Engineer: How does a small protein grip a surface where greasy side chains lie among arginines, lysines and exposed backbone? That is the problem at this site on methylated-DNA--protein-cysteine methyltransferase from Methanococcoides.

The target sequence is: MYYDLIRTKLGTVLVAGDSEGLKVLNIQGGKRKYTIPSDWEQNRAFFKEVGEQLNQYLEGELKEFDVELSPEGSDFQKAVWDALTKIPYGKTVSYGAVAEMIGKPKAARAVGLANSLNPIQIIIPCHRVVSSSGKLAGYAGGLDVMMELLELEGIKTKDNGSGKFSI

The starting 77-residue minibinder is: MIDKFSEFLIEIDIEEFEGGDEELDELFMLMIDFVHSVTFQSLMNPEKAQEEFLEFLKERSEKSYELFKRILKRINQ

The predicted pose of the binder on its target:
Amino acid sequence: MYYDLIRTKLGTVLVAGDSEGLKVLNIQGGKRKYTIPSDWEQNRAFFKEVGEQLNQYLEGELKEFDVELSPEGSDFQKAVWDALTKIPYGKTVSYGAVAEMIGKPKAARAVGLANSLNPIQIIIPCHRVVSSSGKLAGYAGGLDVMMELLELEGIKTKDNGSGKFSI
Amino acid sequence: MIDKFSEFLIEIDIEEFEGGDEELDELFMLMIDFVHSVTFQSLMNPEKAQEEFLEFLKERSEKSYELFKRILKRINQ
């Protein structure tokens, strides 16, 4: 497993993967931390294109990623994450809409859990999933990061008070 | 624990589940908060993750704590 630490305007981003594809993208300044295993090898050259695309996206210059993804998880989790990649830049969907996309219309809560476990932030666009009423439920990088990503994509957010936000 | 809980959420008929939608929704939101608040590696140990989540629930919602214990008994059989 290769990894790198990429400097971005969102802070340090951990990327990790192998010949099968990218497996991890974690915003390390966010709420959820990722500890780098001692048997992983740092390889800056391996992630050069991922790093370039990530920074282009954050500058508003890139709307679609061209990165091979190989996230690890259950068949259900991988189905949800694959469905998330089909949500267009600048659009949001509900958890229920994602459940319908994967042929499991009653599984919106399970979709929400799989969405929260997304190992490849930004590129698998879990920030584009909101409640049916437009509420932001949470984000591994923190709600401030989620709102920044949505606003980068042209989606305005609202402060509803008491740490609650919506689109 | 998370995989088994996910399977429970997929297959449950809410109208047949004791405790109703509001209690399950509260437990679900607390699970999301928990997942976001711990390291990814902590989630990889199912028994430790389960103990930590039970503690997390006990500190925040007695109803969600008791509900999750009932769910665990069901999914571990």

Analyst: It has to cover nonpolar surface without stranding polar groups. All structures and outcomes here are computational estimates, not measurements.

Engineer: The first candidate is D25E. The binder's D25, in helix 2, forms a salt bridge with target R109. What's the binding verdict?

Analyst: No real change is predicted. Glutamate makes the same bridge, so either length seems to serve, though binder F28 loses contact with target L113. The start remains the running best.

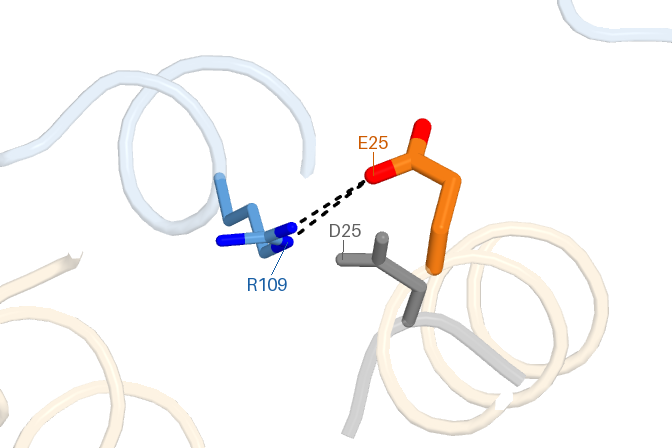
D25E beside target R109, with the old side chain gray, the new one orange and target residues blue. Only one of the repeated predictions is pictured each time, with dashes for its possible hydrogen bonds; a bond that most other predictions lack is treated as absent in the text.

Engineer: D21Q alters a binder loop residue that only grazes target R109. What follows for engagement?

Analyst: Probably no change in the modelled engagement. Glutamine grazes R109 too, suggesting the charge contributes little here. The running best stands.

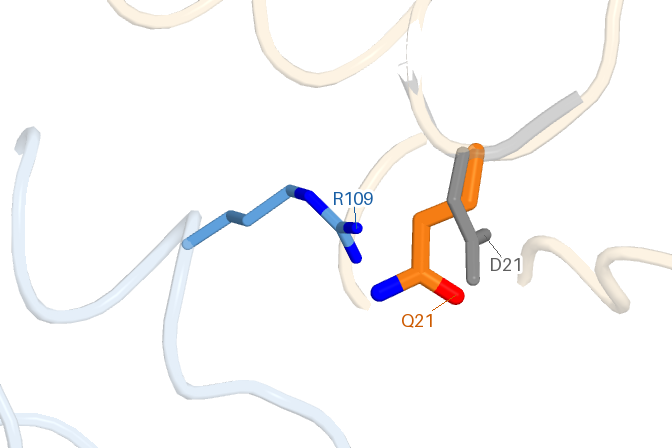
D21Q beside target R109.

Engineer: Binder I32 rests against target L113 and S116. Might I32K bind more poorly?

Analyst: No, similar binding is expected. Lysine only brushes target Y95, G112, S116 and A137, but binder H36 gains a hydrogen bond to target S116, which may compensate. I32 stays.

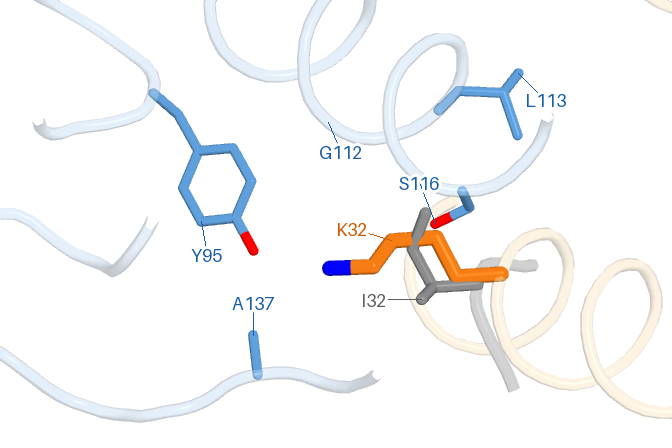
I32K among target Y95, G112, L113, S116 and A137.

Engineer: Binder S37 hardly reaches target K31. Does S37D enhance binding?

Analyst: No, predicted binding is essentially unaltered. Aspartate forms a salt bridge with K31, and binder H36 gains a backbone hydrogen bond with target R32. These contacts don't explain the flat result, and S37 stays.

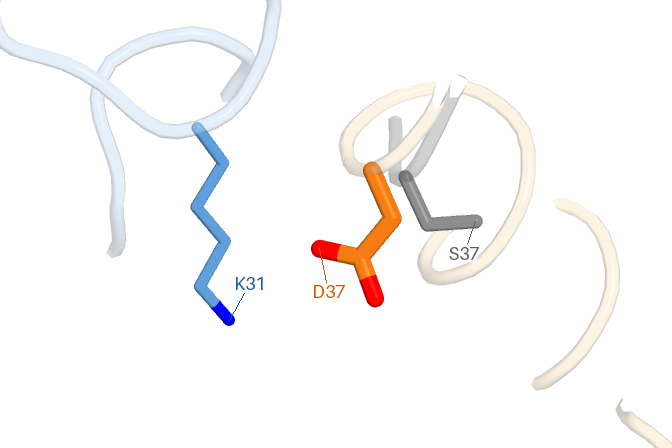
S37D beside target K31.

Engineer: Binder F40, in helix 3, lies against target Y34 and pairs its backbone with that of target K33. Is F40D enhancing, neutral or detrimental?

Analyst: Neutral, as computed. Aspartate still meets Y34, so a ring seems unnecessary. The backbone bond disappears, as does binder I32's contact with target L113. The start is still the running best.

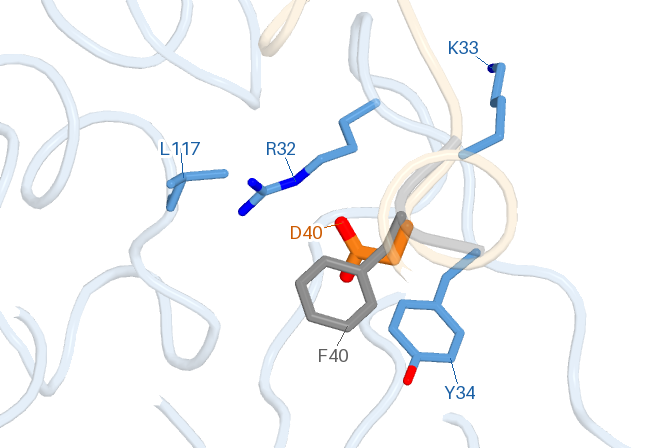
F40D with target R32, K33, Y34 and L117.

Engineer: T39, in a binder loop, makes only glancing contact with target K33. Does T39E damage binding?

Analyst: It doesn't; predicted binding improves. Glutamate lies along target K33, Y34 and T35, hydrogen bonding to T35's backbone and side chain. Its extra reach probably brings an acceptor to donors that threonine misses. This becomes the running best.

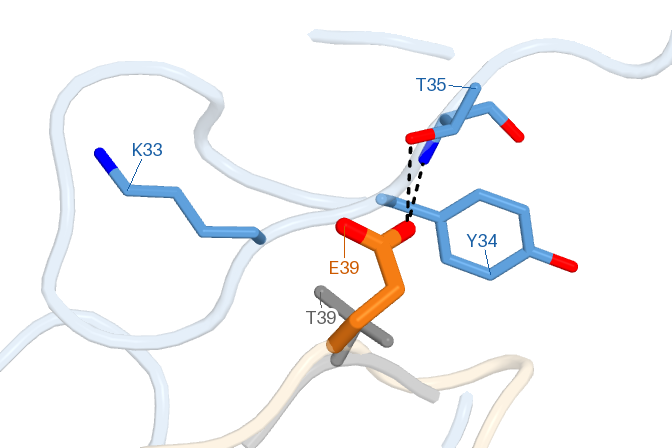
T39E with target K33, Y34 and T35.

Engineer: With E39 carried forward, what's the verdict on D21G plus V35S? D21 skims target R109, while V35 covers target S116 and L117.

Analyst: Unfavorable, with weaker binding predicted. Glycine has no lasting contact, and serine hydrogen bonds to S116 but gives up packing against L117. Uncovering that leucine may cost, as may a looser loop, but the effects aren't separated. Neither change is kept.

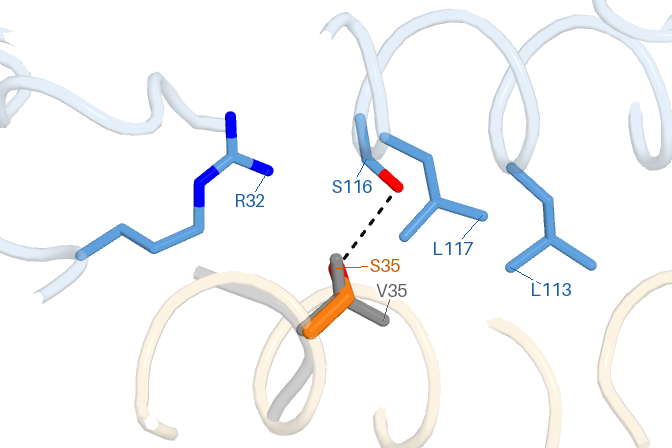
V35S with target R32, L113, S116 and L117.

Engineer: Next come F40V and Q41E together. F40 now touches target R32 and Y34 and bonds to K33's backbone; Q41 touches target Y34 and bonds to T35's backbone. What happens to engagement?

Analyst: It is expected to stay about the same. Valine preserves the contacts, while glutamate has no steady partner. Binder F28 and H36 also lose target L113 and K31, respectively. Why these losses cost so little is unclear. The running best holds.

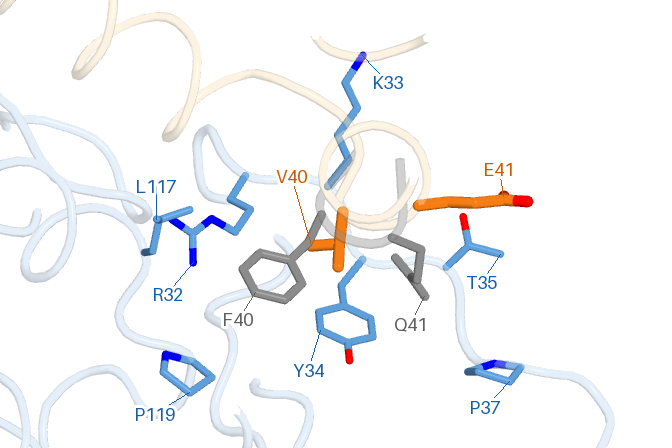
F40V and Q41E with target R32, K33, Y34, T35 and P37.

Engineer: Might F40V alone, starting from those same contacts, bind more poorly?

Analyst: No, the prediction is similar binding. Valine retains target R32, Y34 and the K33 backbone bond, so a small side chain apparently suffices. The running best keeps F40.

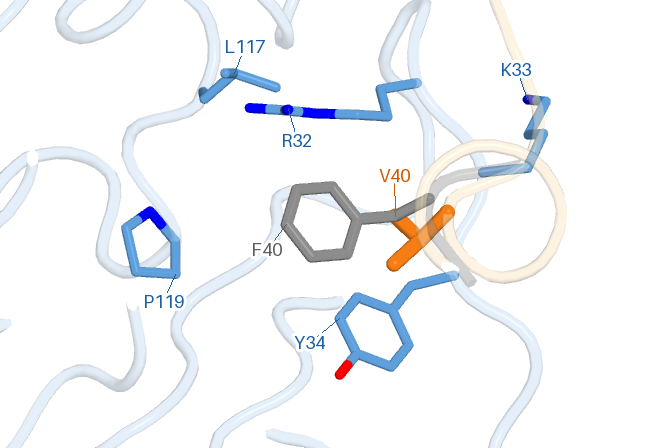
F40V with target R32, K33, Y34, L117 and P119.

Engineer: Another candidate pairs F40M, at that same target loop, with S6N in helix 1, where serine lightly touches target A110 and L113. Does it enhance binding?

Analyst: No, it reduces predicted binding. Methionine keeps phenylalanine's contacts. Asparagine presses against A110 and L113, and binder F5 loses target L113. An amide may suit that nonpolar patch poorly, though neither change is isolated. Both are dropped.

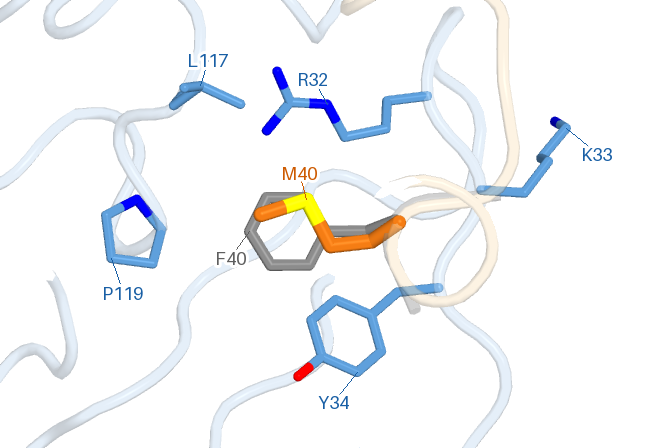
F40M with target R32, K33, Y34, L117 and P119.

Engineer: Binder F28, in helix 2, lies across target R109, G112 and L113. How would you classify F28Y?

Analyst: Enhancing, by the prediction. Tyrosine stays against R109 and G112 and hydrogen bonds to R109's backbone, plausibly anchoring the ring. That seems to outweigh binder F5 losing target L113 and binder H36 losing its bond to target S116's backbone. Y28 joins E39 in the running best.

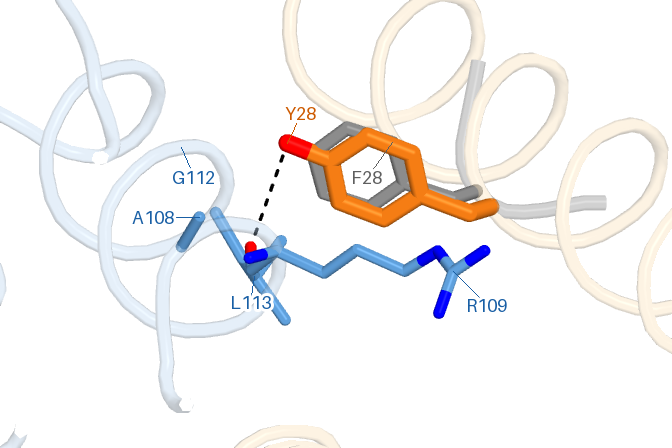
F28Y with target A108, R109, G112 and L113.

Engineer: Now take D13L with F40V. D13, in helix 1, has no stable contact. F40 here touches target R32, Y34, L117 and P119 and bonds to K33's backbone. Does the pair damage binding?

Analyst: It doesn't; computed binding improves. Leucine settles against target R109, A110 and L113, while valine keeps Y34 and the backbone bond. The binder shifts: its M1, S6 and E7 gain target E72, L117 and S74, respectively, while its I2 and L9 lose their packing.

Since F40V alone is neutral in an earlier background, the likelier cause is leucine covering nonpolar surface that aspartate suits poorly, though D13L is never tried alone. Both changes enter the running best.

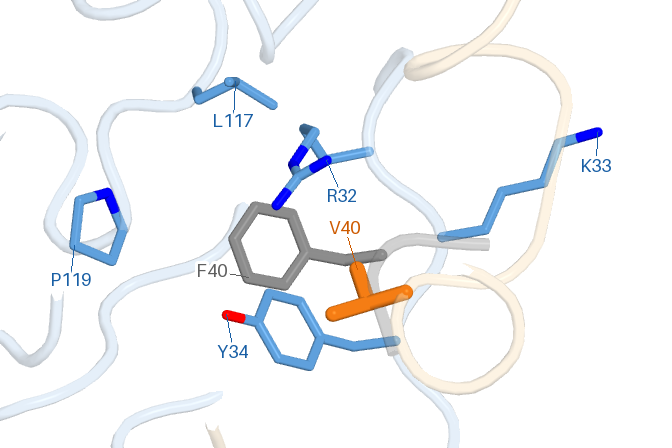
F40V with target R32, K33, Y34, L117 and P119.

Engineer: Binder L43, in helix 3, just brushes target R32. What's the verdict on L43F?

Analyst: Unfavorable: modelled binding is weaker. The ring finds no steady partner. Binder H36 gains target A140, but binder E39 loses its bond to target T35's backbone, so the added bulk may disturb the neighboring loop. L43 stays.

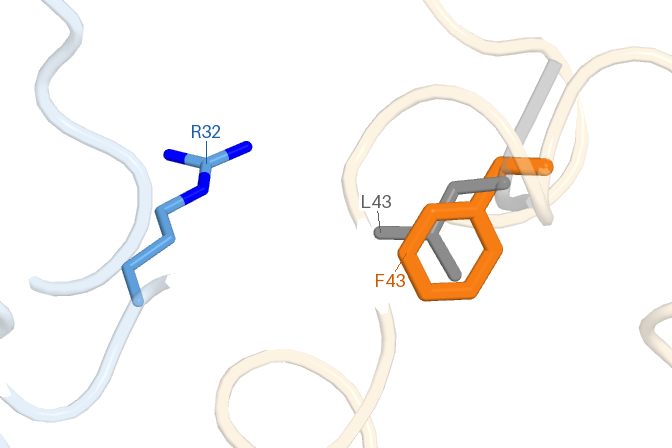
L43F beside target R32.

Engineer: What do I10N and D21W together do to engagement? I10 nestles among target F76, Q77, L113 and A114, while D21 skims target R109.

Analyst: Far weaker engagement is predicted. Tryptophan merely skims R109 too. Asparagine keeps F76 and L113 and hydrogen bonds to target Q77 and A110's backbone. Binder S6 also bonds to target Q77, but binder L13 and I32 lose target R109 and S116, respectively. The new bonds probably can't repay burying an amide in a greasy pocket, although tryptophan may share the blame. Neither is kept.

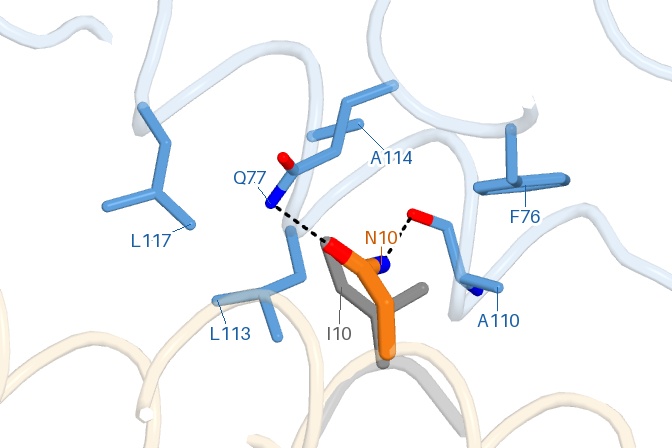
I10N among target F76, Q77, A110, L113, A114 and L117.

Engineer: Binder E7, in helix 1, leans on target S74. Might E7D bind more poorly?

Analyst: No, similar binding is expected. Aspartate hydrogen bonds to S74 and binder H36 gains target A140, while binder Q41 loses its bond to target T35's backbone. These may cancel out. E7 stays.

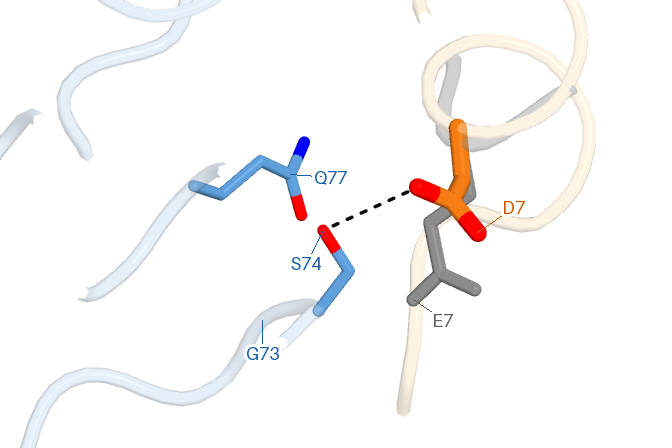
E7D with target G73, S74 and Q77.

Engineer: Binder I14 touches target F76 and A110, and binder Q41 bonds to target T35's backbone. Does I14V with Q41M enhance binding?

Analyst: No, predicted binding falls. The shorter valine keeps F76 but loses A110, and methionine trades the hydrogen bond for contact with target P37. Either loss could matter, despite added packing of binder H36 against target A140 and binder E39 against target T35. The running best stands.

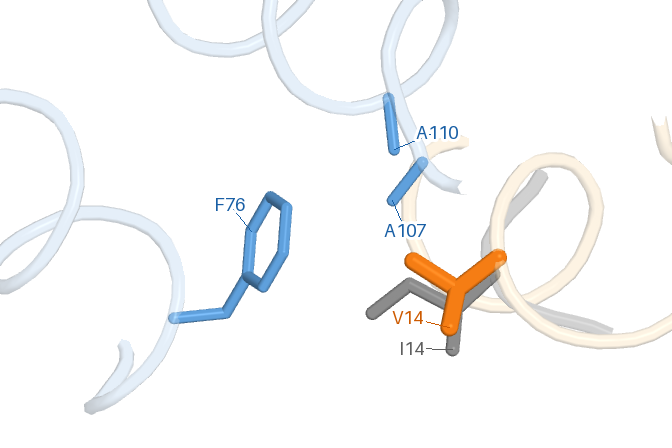
I14V with target F76, A107 and A110.

Engineer: Which candidate is best overall?

Analyst: The one carrying D13L, F28Y, T39E and F40V. Its predicted binding is far better than the start's, and its interface is modelled with confidence.

Its sequence is: MIDKFSEFLIEILIEEFEGGDEELDELYMLMIDFVHSVEVQSLMNPEKAQEEFLEFLKERSEKSYELFKRILKRINQ

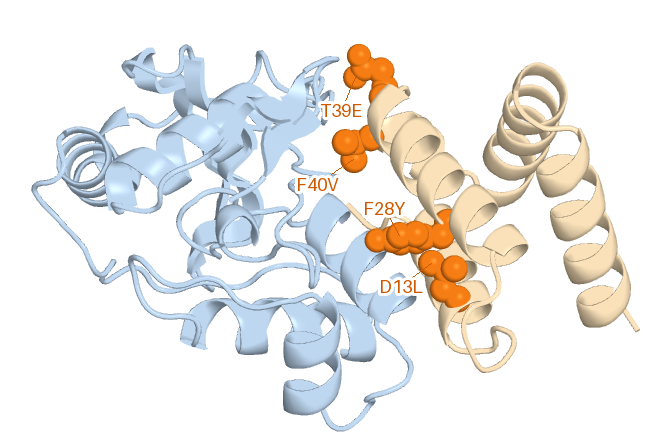
The whole final complex, with the target pale blue, the binder pale orange and side chains that differ from the start as orange spheres.

Engineer: What does this target want from a binder?

Analyst: The predictions favor nonpolar side chains at binder positions 10, 13 and 14, covering the patch around target F76, A110 and L113, with binder V35 over target L117. Around target R109, they favor tyrosine at binder position 28, offering both a ring and a hydrogen bond, and accept either acid at 25.

Along the target's K33 to T35 loop, they favor glutamate at binder position 39, long enough to reach the hydrogen bond donors. Binder position 40 needs no ring, and added charges at 32 or 37 bring no computed gain.

They disfavor phenylalanine at binder position 43. They also suggest avoiding asparagine at 6 or 10, serine at 35 and a shorter side chain at 14, but each of those warnings comes from a paired change and is less certain.